# Antibody mutations at the surface of a DUF4222 protein

The target was a DUF4222 domain-containing protein from Enterobacteriaceae.

Target sequence: MTIENSGLTAGGRAHPEIRPGDKWKDSRGGIVIIESYRFGRVTYCREGYSSPCFCTPERLAREFEFISSAPGT

Starting antibody Fv: VH: QVQLVQSGAEVKKPGASVKVSCRASGYTFTDYNISWVRQAPGQGLEWMGWINIYDDLTDYSQKLQGRVTMTTDTSTNTVYMELRTLQSDDTAVYYCARMGDGTKPDSRPPPKDVWGQGTTVTVSS VL: DVVMTQSPLSLPVTLGQPASISCRSSQSLRTPFNKSLLNWFQQGPGQSPRRLIYKASDRSSGVPDRFSGSGSGTDFTLKISRVEAEDVGVYYCMQMRSSRYTFGGGTKVEIK

In silico complex, binder last:
């Protein structure tokens, strides 16, 4: 049996789990859907916008609230 | 009124670098990305990359990744684009543009796009 | 990167007649909100580009209603219902669906 100690003693993650297709909401309750997370950058789409939106994972965690994961992966 | 004003024309030799400036005025500089787009003589438009000023994030075209760097100076509302290891096929007009991408929550419809006047960069031996 | 393919490359038109330009993407441009993030730009001779259409079909402010965009997913069309002299220039589609934007190759519209 493998012991799952790696990372457990350092406390929590530096940021929440961020995966393409996940739903989050902003402080006004607006829904955003994650497009990608790589190289320190979160790309997400927002209803009504003509382009993707961008932020750091730290800002996502600070200013948005996770709702749900994408169906099936 | 919203403006993007670019630095003047440049003549460079192969192997050199060029750094073009783009000064924004008339809007909140950090609200929107700035893209750089170039156009070689007689050719179409080529997107080079964008910079997200608020979070200091960038993305570059796959073709130019590793040769291009975009930076800002928020004290002067200025974006810079640096292209390194220039070759003759880098001869082009270089535009900065605000295309309405960014993270402003109430931007519907998107704001009108704004383009700089273009900067001619000539690379010759 | 998403590849954008335009046709035709050159489009001679008669004043007052309709014109139609096609754009195809190598990947779907549709968002989970069922909109396609496809723009159309116009560049007149010696001018900076300007946006005509965003989200495949929405006209930018100040763009005449003779310009219309349609399509979704991977296939898109720009139409000019009656070409005017000021419409000469090169038209580009551009996807903003991925974080790395790409233009189509352009369609040159000229009066024959």
């Amino acid at each position: 049996m493998t012991i799952e100690n790696s990372g457990l003693t350092a406390g929590g993650r530096a940021h929440p789990e961020i995966r393409p297709g996940d739903k989050w909401k902003d402080s006004r309750g607006g829904i955003v859907i994650i497009e990608s997370y790589r190289f320190g950058r979160v790309t997400y789409c927002r209803e009504g916008y003509s382009s993707p939106c961008f932020c750091t994972p730290e800002r996502l965690a600070r200013e948005f609230e996770f709702i749900s994961s994408a169906p099936g992966t | 009124q919203v403006q993007l004003v670019q630095s003047g024309a440049e003549v460079k030799k192969p192997g050199a670098s060029v750094k073009v400036s783009c000064r924004a005025s008339g809007y909140t500089f950090t609200d929107y990305n700035i893209s750089w787009v170039r156009q070689a003589p007689g050719q179409g438009l080529e997107w080079m990359g964008w910079i997200n000023i608020y979070d200091d994030l960038t993305d570059y075209s796959q073709k130019l990744q590793g040769r291009v760097t975009m930076t800002t100076d928020t004290s002067t509302n200025t974006v810079y684009m640096e292209l390194r290891t220039l070759q003759s096929d880098d001869t082009a007009v270089y535009y900065c543009a605000r295309m309405g991408d960014g993270t402003k929550p109430d931007s519907r419809p998107p704001p009108k796009d704004v383009w700089g006047q273009g900067t001619t960069v000539t690379v010759s031996s | 990167d998403v590849v954008m393919t335009q046709s035709p490359l050159s489009l001679p038109v008669t004043l007052g007649q309709p014109a139609s330009i096609s754009c195809r993407s190598s990947q779907s441009l549709r968002t989970p909100f069922n909109k396609s993030l496809l723009n159309w730009f116009q560049q007149g001779p010696g001018q900076s580009p300007r946006r005509l259409i965003y989200k495949a079909s929405d006209r930018s402010s100040g763009v005449p209603d003779r310009f219309s965009g349609s399509g979704s997913g991977t296939d898109f069309t720009l139409k000019i219902s009656r070409v005017e002299a000021e419409d000469v220039g090169v038209y580009y589609c551009m996807q903003m669906r991925s974080s790395r934007y790409t233009f189509g190759g352009g369609t040159k519209v000229e009066i024959k």

Nothing was measured in the lab: all structures and outcomes are computer predictions.

## The heavy-chain loops near Tyr49 and Phe54

The first mutant changed H:Gly102 to Pro (H: and L: mark the antibody's heavy and light chains, target residues have no prefix, and each chain is numbered sequentially). The glycine grazed Tyr49, Pro52 and Cys53. Predicted affinity decreased relative to the starting design, which remained the reference. Proline packed against Tyr49 and Cys53, but H:Lys104 lost its backbone hydrogen bond to Tyr49 and H:Asp106 its salt bridge to Arg28. The rigid ring may have shifted CDR-H3 in this background.

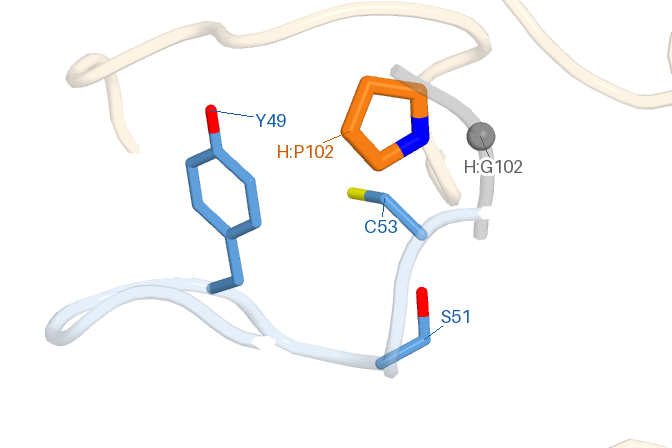
H:Gly102 to Pro near Tyr49 and Cys53, with the old residue gray, the new one orange and target residues blue. These views use one predicted model apiece and draw its polar contacts as dashes; the text goes by what most predictions agree on, which may be fewer bonds.

Next came H:Leu57 to Tyr, H:Gly102 to Leu and L:Ser99 to Arg. The original leucine lay against Arg41, Phe54 and Cys55, the glycine brushed Tyr49, and the serine contacted Phe54 and hydrogen-bonded to Arg41. This mutant underperformed in silico. H:Tyr57 retained only Arg41, L:Arg99 only Phe54, and H:Leu102 packed on Tyr49. H:Asp55 stopped packing on Cys55 and Thr56, suggesting a displaced CDR-H2.

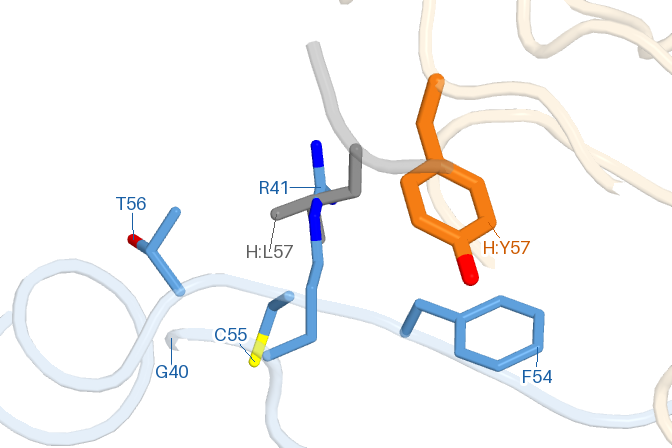
H:Leu57 to Tyr beside Arg41, Phe54 and Cys55.

H:Asp106 to Glu altered the salt-bridge partner of Arg28, while L:Thr31 to Asn replaced a residue at the edge of Cys45. The pair was expected to give a stronger binder and became the reference. Both new residues made only glancing contacts, which do not explain the gain. Elsewhere, H:Arg108 bonded to the Glu47 backbone and L:Pro32 reached Glu35.

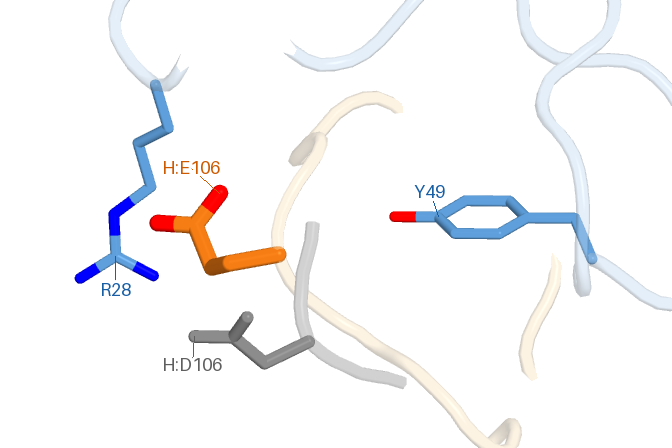
H:Asp106 to Glu with Arg28 and Tyr49.

H:Asn52 to Tyr enlarged a residue that only skimmed Phe54. Predicted affinity increased, and the mutation was carried forward. The tyrosine packed on Phe54, while H:Asp101 engaged Tyr49 and the Ser50 backbone. Either the aromatic contact or the resettled CDR-H3 could account for the gain.

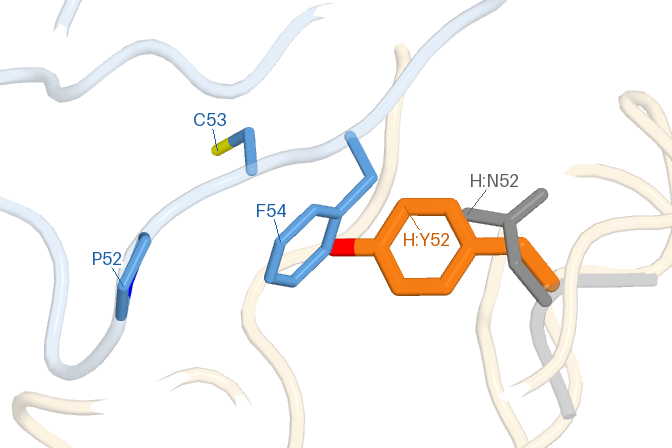
H:Asn52 to Tyr next to Pro52, Cys53 and Phe54.

## Both chains around the Tyr49–Ser51 loop

H:Tyr52 to Arg, L:Pro32 to Ile and L:Leu37 to Asn were tried together. The old residues covered, respectively, Phe54; Ile33, Glu35 and Cys45; and Ser50 and Ser51. The mutant was expected to be a far weaker binder. It could not be placed on the target with confidence, so no contacts could be read and no single mutation blamed.

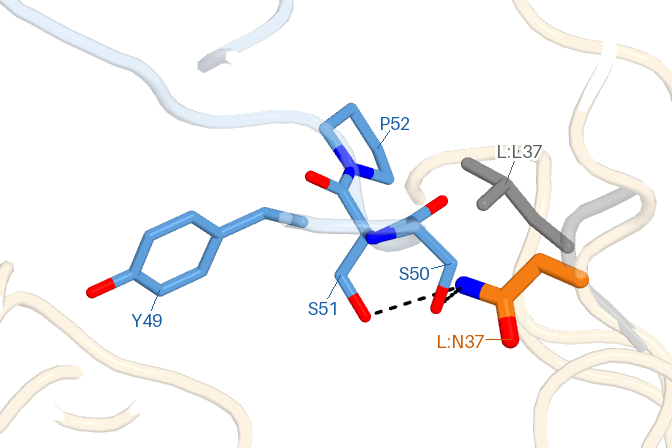
L:Leu37 to Asn by the target loop from Tyr49 to Pro52.

Another mutant combined H:Gly102 to Pro, L:Lys35 to Gly and L:Tyr54 to Asn. The glycine sat loosely by Tyr49 and Cys53, the lysine paired with Glu47, and the framework tyrosine rested on Ser50. Predicted affinity barely moved, so the reference stood. The Glu47 salt bridge vanished, L:Asn54 still reached Ser50, and proline packed on Tyr49 and bonded to it through the backbone. Gains and losses may have cancelled.

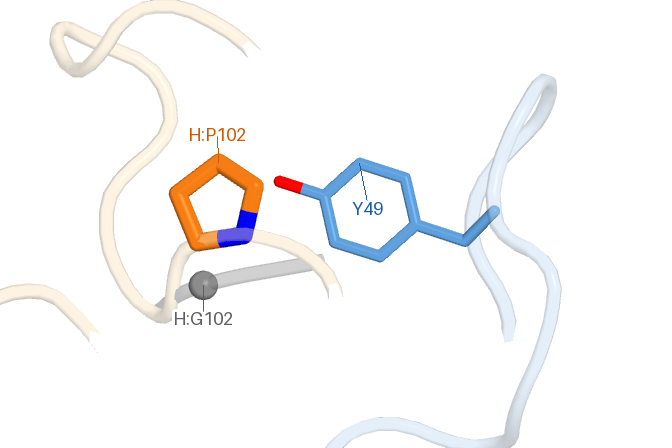
H:Gly102 to Pro alongside Tyr49.

H:Thr103 to Val, H:Glu106 to Asp and L:Leu37 to Phe followed. The threonine hydrogen-bonded to Arg59, the glutamate contacted Arg28 and Tyr49, and the leucine covered Ser50 and Ser51. In silico, the mutant matched the reference and was not adopted. Valine bonded to Arg59 through its backbone, aspartate made little contact, and phenylalanine extended to Cys45 and Pro52. The threonine hydroxyl therefore seemed dispensable.

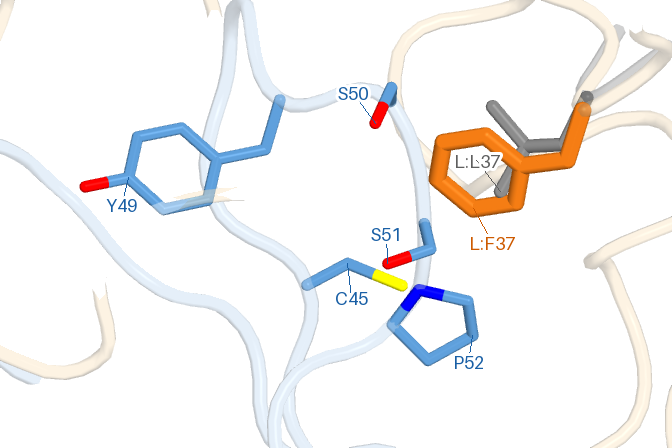
L:Leu37 to Phe among Cys45, Ser50, Ser51 and Pro52.

H:Asp101 to Met was paired with L:Asn31 to Thr. The aspartate packed on Tyr49 and Ser50 and hydrogen-bonded to the side chains and backbones of Ser50 and Ser51; the asparagine grazed Glu35, Cys45 and Arg46. Predicted affinity fell. L:Thr31 packed on Cys45, and methionine kept only Tyr49. Its nonpolar side chain could not replace the carboxylate's hydrogen bonds, a likely cause.

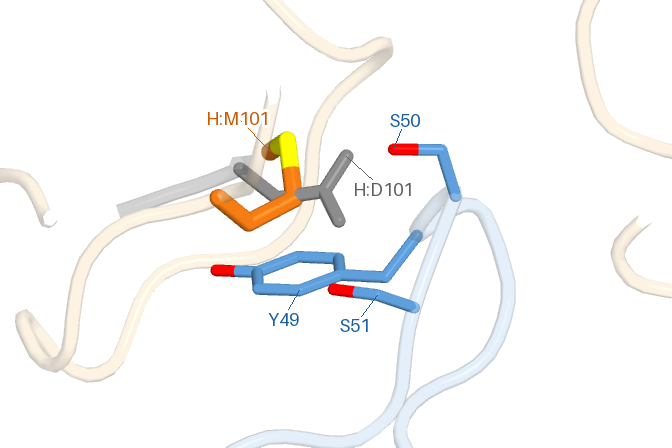
H:Asp101 to Met facing Tyr49, Ser50 and Ser51.

H:Gly102 to Pro and H:Arg108 to Gly changed two residues on the fringe of Tyr49. The mutant was expected to bind about as well as the reference. Proline again engaged Tyr49, while H:Gly108 had no lasting contact, suggesting that the arginine contributed little.

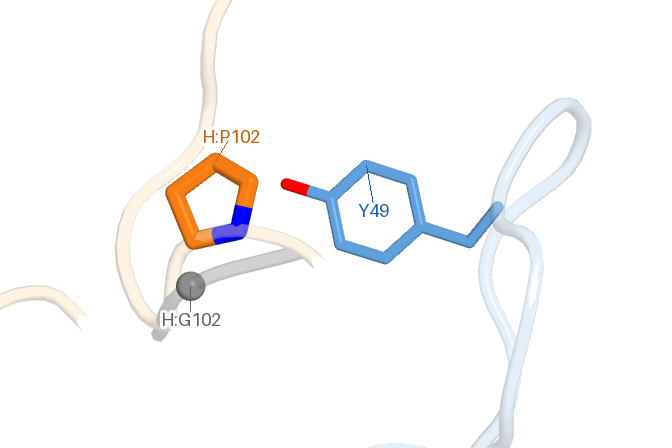
H:Gly102 to Pro with the target's Tyr49.

H:Asp101 to Arg and L:Leu37 to Met both replaced partners of Ser50 and Ser51. This combination underperformed badly in silico. Methionine preserved the leucine's packing, but arginine merely brushed Tyr49. A long, positive side chain was probably a poor substitute for a compact hydrogen-bond acceptor.

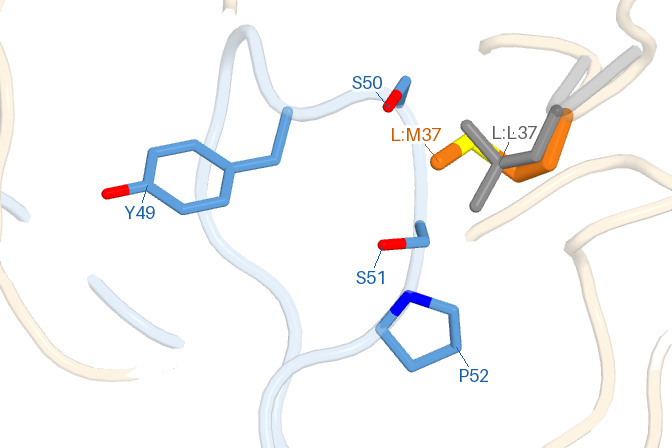
L:Leu37 to Met near Ser50 and Ser51.

## The Phe54 patch and CDR-H3

H:Tyr52 to Ala, H:Thr103 to Ile and L:Ser99 to Ile came as a set. The tyrosine and serine both lay on Phe54, with the serine also bonded to Arg41 and the threonine to Arg59. Predicted affinity rose, making this the new reference. H:Ala52 made no stable contact, H:Ile103 formed a backbone hydrogen bond to Arg46, and L:Ile99 packed on Phe54. Isoleucine may suit that ring better than serine, although no mutant isolated it. An aromatic residue at H:52 was evidently not essential.

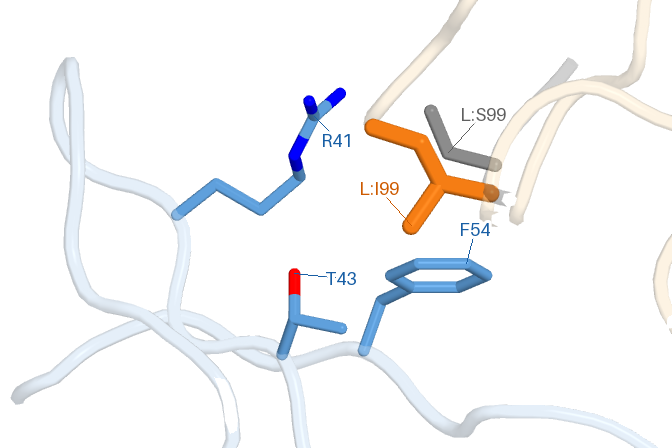
L:Ser99 to Ile with Arg41, Thr43 and Phe54.

H:Gly102 to Pro was then combined with H:Ser107 to Pro. The glycine just reached Tyr49, and the serine had no regular target partner. Predicted affinity was essentially unchanged. H:Pro102 made a backbone bond to Tyr49 and H:Pro107 stayed clear of the target, while H:Ile103 lost its bond to Arg46 and H:Glu106 its salt bridge to Arg28. The loop apparently traded contacts evenly.

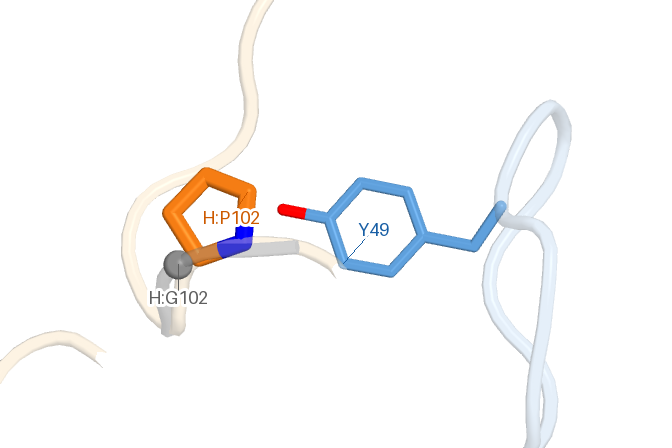
H:Gly102 to Pro and the neighboring Tyr49.

H:Asn33 to Leu, H:Tyr54 to Asn and H:Thr58 to Gln altered a faint contact with Phe54, packing on Arg59 and a backbone bond to Arg41, respectively. The mutant performed on a par with the reference in silico. Leucine packed on Phe54, perhaps offsetting asparagine's looser contact with Arg59. Glutamine kept the Arg41 bond, which needs no particular side chain.

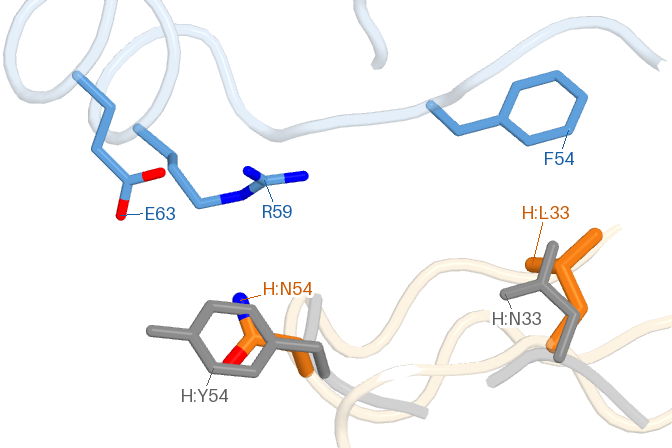
H:Tyr54 to Asn and H:Asn33 to Leu with Phe54, Arg59 and Glu63.

H:Arg108 to Gly was tested alone, at a residue that now packed on Gly48 and Tyr49 and bonded to the Gly48 backbone. Predicted affinity held steady. Those contacts disappeared while H:Gly102 gained a backbone bond to Tyr49, so the arginine seemed expendable despite its place in the interface.

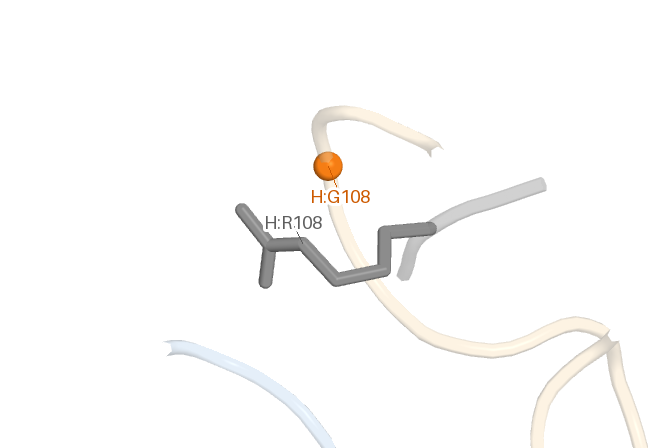
H:Arg108 to Gly, with the old binder overlaid on the new pose and no target residue close enough to draw.

## Arg59, Arg41 and the serine pair

H:Tyr54 to Val, H:Asp101 to Asn and L:Leu37 to Ile changed residues that contacted, in turn, Arg59; Tyr49 and Ser50; and both serines. The result was expected to be a weaker binder. Valine hardly reached Arg59, asparagine shifted to Ser51, and isoleucine kept only Ser50. Even a neutral look-alike may not replace the aspartate, though the other mutations could have contributed.

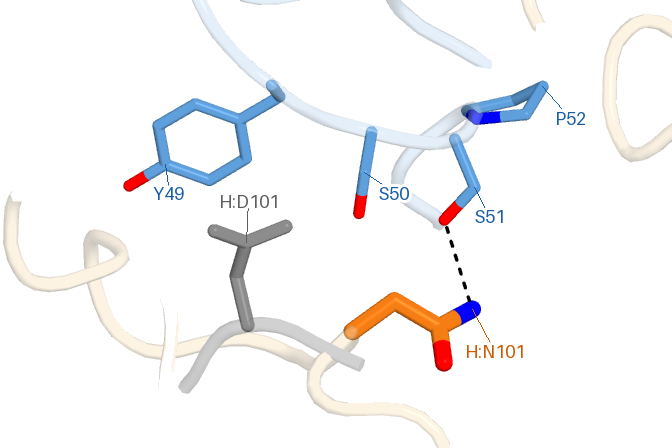
H:Asp101 to Asn beside Tyr49, Ser50 and Ser51.

H:Tyr54 to His and H:Leu57 to Gln replaced the ring on Arg59 and the side chain spanning Arg41, Phe54 and Cys55. Predicted affinity decreased. Histidine packed on Arg59 and hydrogen-bonded to it, and glutamine bonded to Arg41 but left Phe54 and Cys55. H:Asp55 also lost its bond to the Thr56 backbone. The new polar contacts probably failed to repay the lost nonpolar packing.

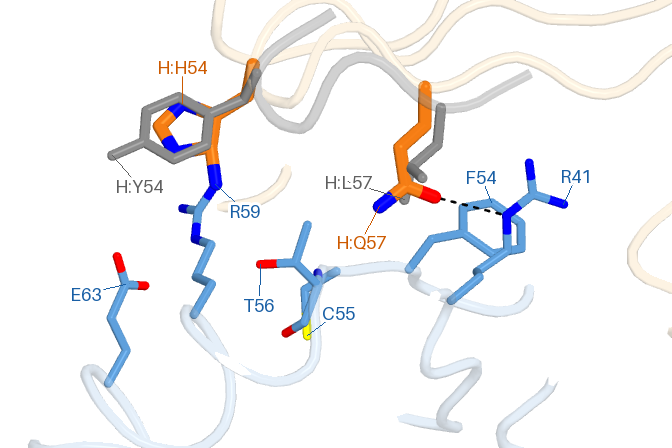
H:Leu57 to Gln and H:Tyr54 to His with Arg41, Phe54, Cys55 and Arg59.

H:Asp101 to Tyr, H:Gly102 to Asp and L:Leu37 to Phe reworked the residues around Tyr49, Ser50 and Ser51. The mutant underperformed the reference by a wide margin in silico. H:Tyr101 had no consistent target contact, H:Asp102 made only a backbone bond to Tyr49, and L:Phe37 again spread to Cys45 and Pro52. Since that phenylalanine had been tolerated earlier, the CDR-H3 mutations were the likelier cause.

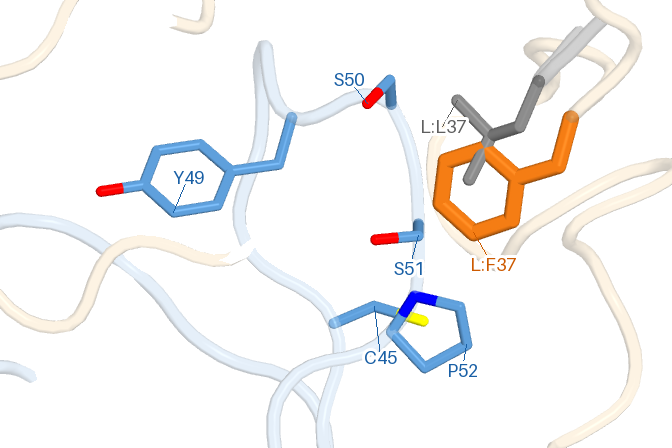
L:Leu37 to Phe with Cys45 and the Tyr49–Pro52 loop.

## What the target wants from a binder

The best design carried H:Asn52 to Ala, H:Thr103 to Ile, H:Asp106 to Glu, L:Thr31 to Asn and L:Ser99 to Ile. It was confidently placed and expected to be a far stronger binder than the starting antibody.

Final sequence: VH: QVQLVQSGAEVKKPGASVKVSCRASGYTFTDYNISWVRQAPGQGLEWMGWIAIYDDLTDYSQKLQGRVTMTTDTSTNTVYMELRTLQSDDTAVYYCARMGDGIKPESRPPPKDVWGQGTTVTVSS VL: DVVMTQSPLSLPVTLGQPASISCRSSQSLRNPFNKSLLNWFQQGPGQSPRRLIYKASDRSSGVPDRFSGSGSGTDFTLKISRVEAEDVGVYYCMQMRSIRYTFGGGTKVEIK

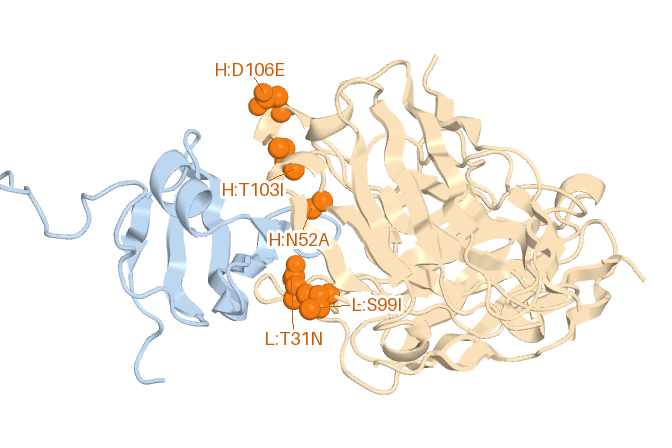
The final complex, with the target pale blue, the antibody pale orange and mutated side chains as orange spheres.

The predictions favored aspartate at H:101, hydrogen-bonded to Ser50, and leucine at H:57, spanning Arg41, Phe54 and Cys55. Every mutant that replaced either underperformed in silico, although always alongside other mutations.

In the best model, H:Trp50 and L:Ile99 added nonpolar cover on Phe54, L:Pro32 and L:Phe33 covered Ile33 and Cys45, and L:Leu37 lay on the serines. Opposite charges paired H:Asp55 with Arg59, H:Asp59 with Arg41, and L:Arg97 with Glu35, though these three were never varied. Either acidic residue seemed acceptable at H:106 near Arg28, and H:103 and H:108 tolerated other side chains.

The predictions argued against giving up the H:101 carboxylate or putting polar or aromatic residues at H:57, and proline at H:102 never brought a net gain.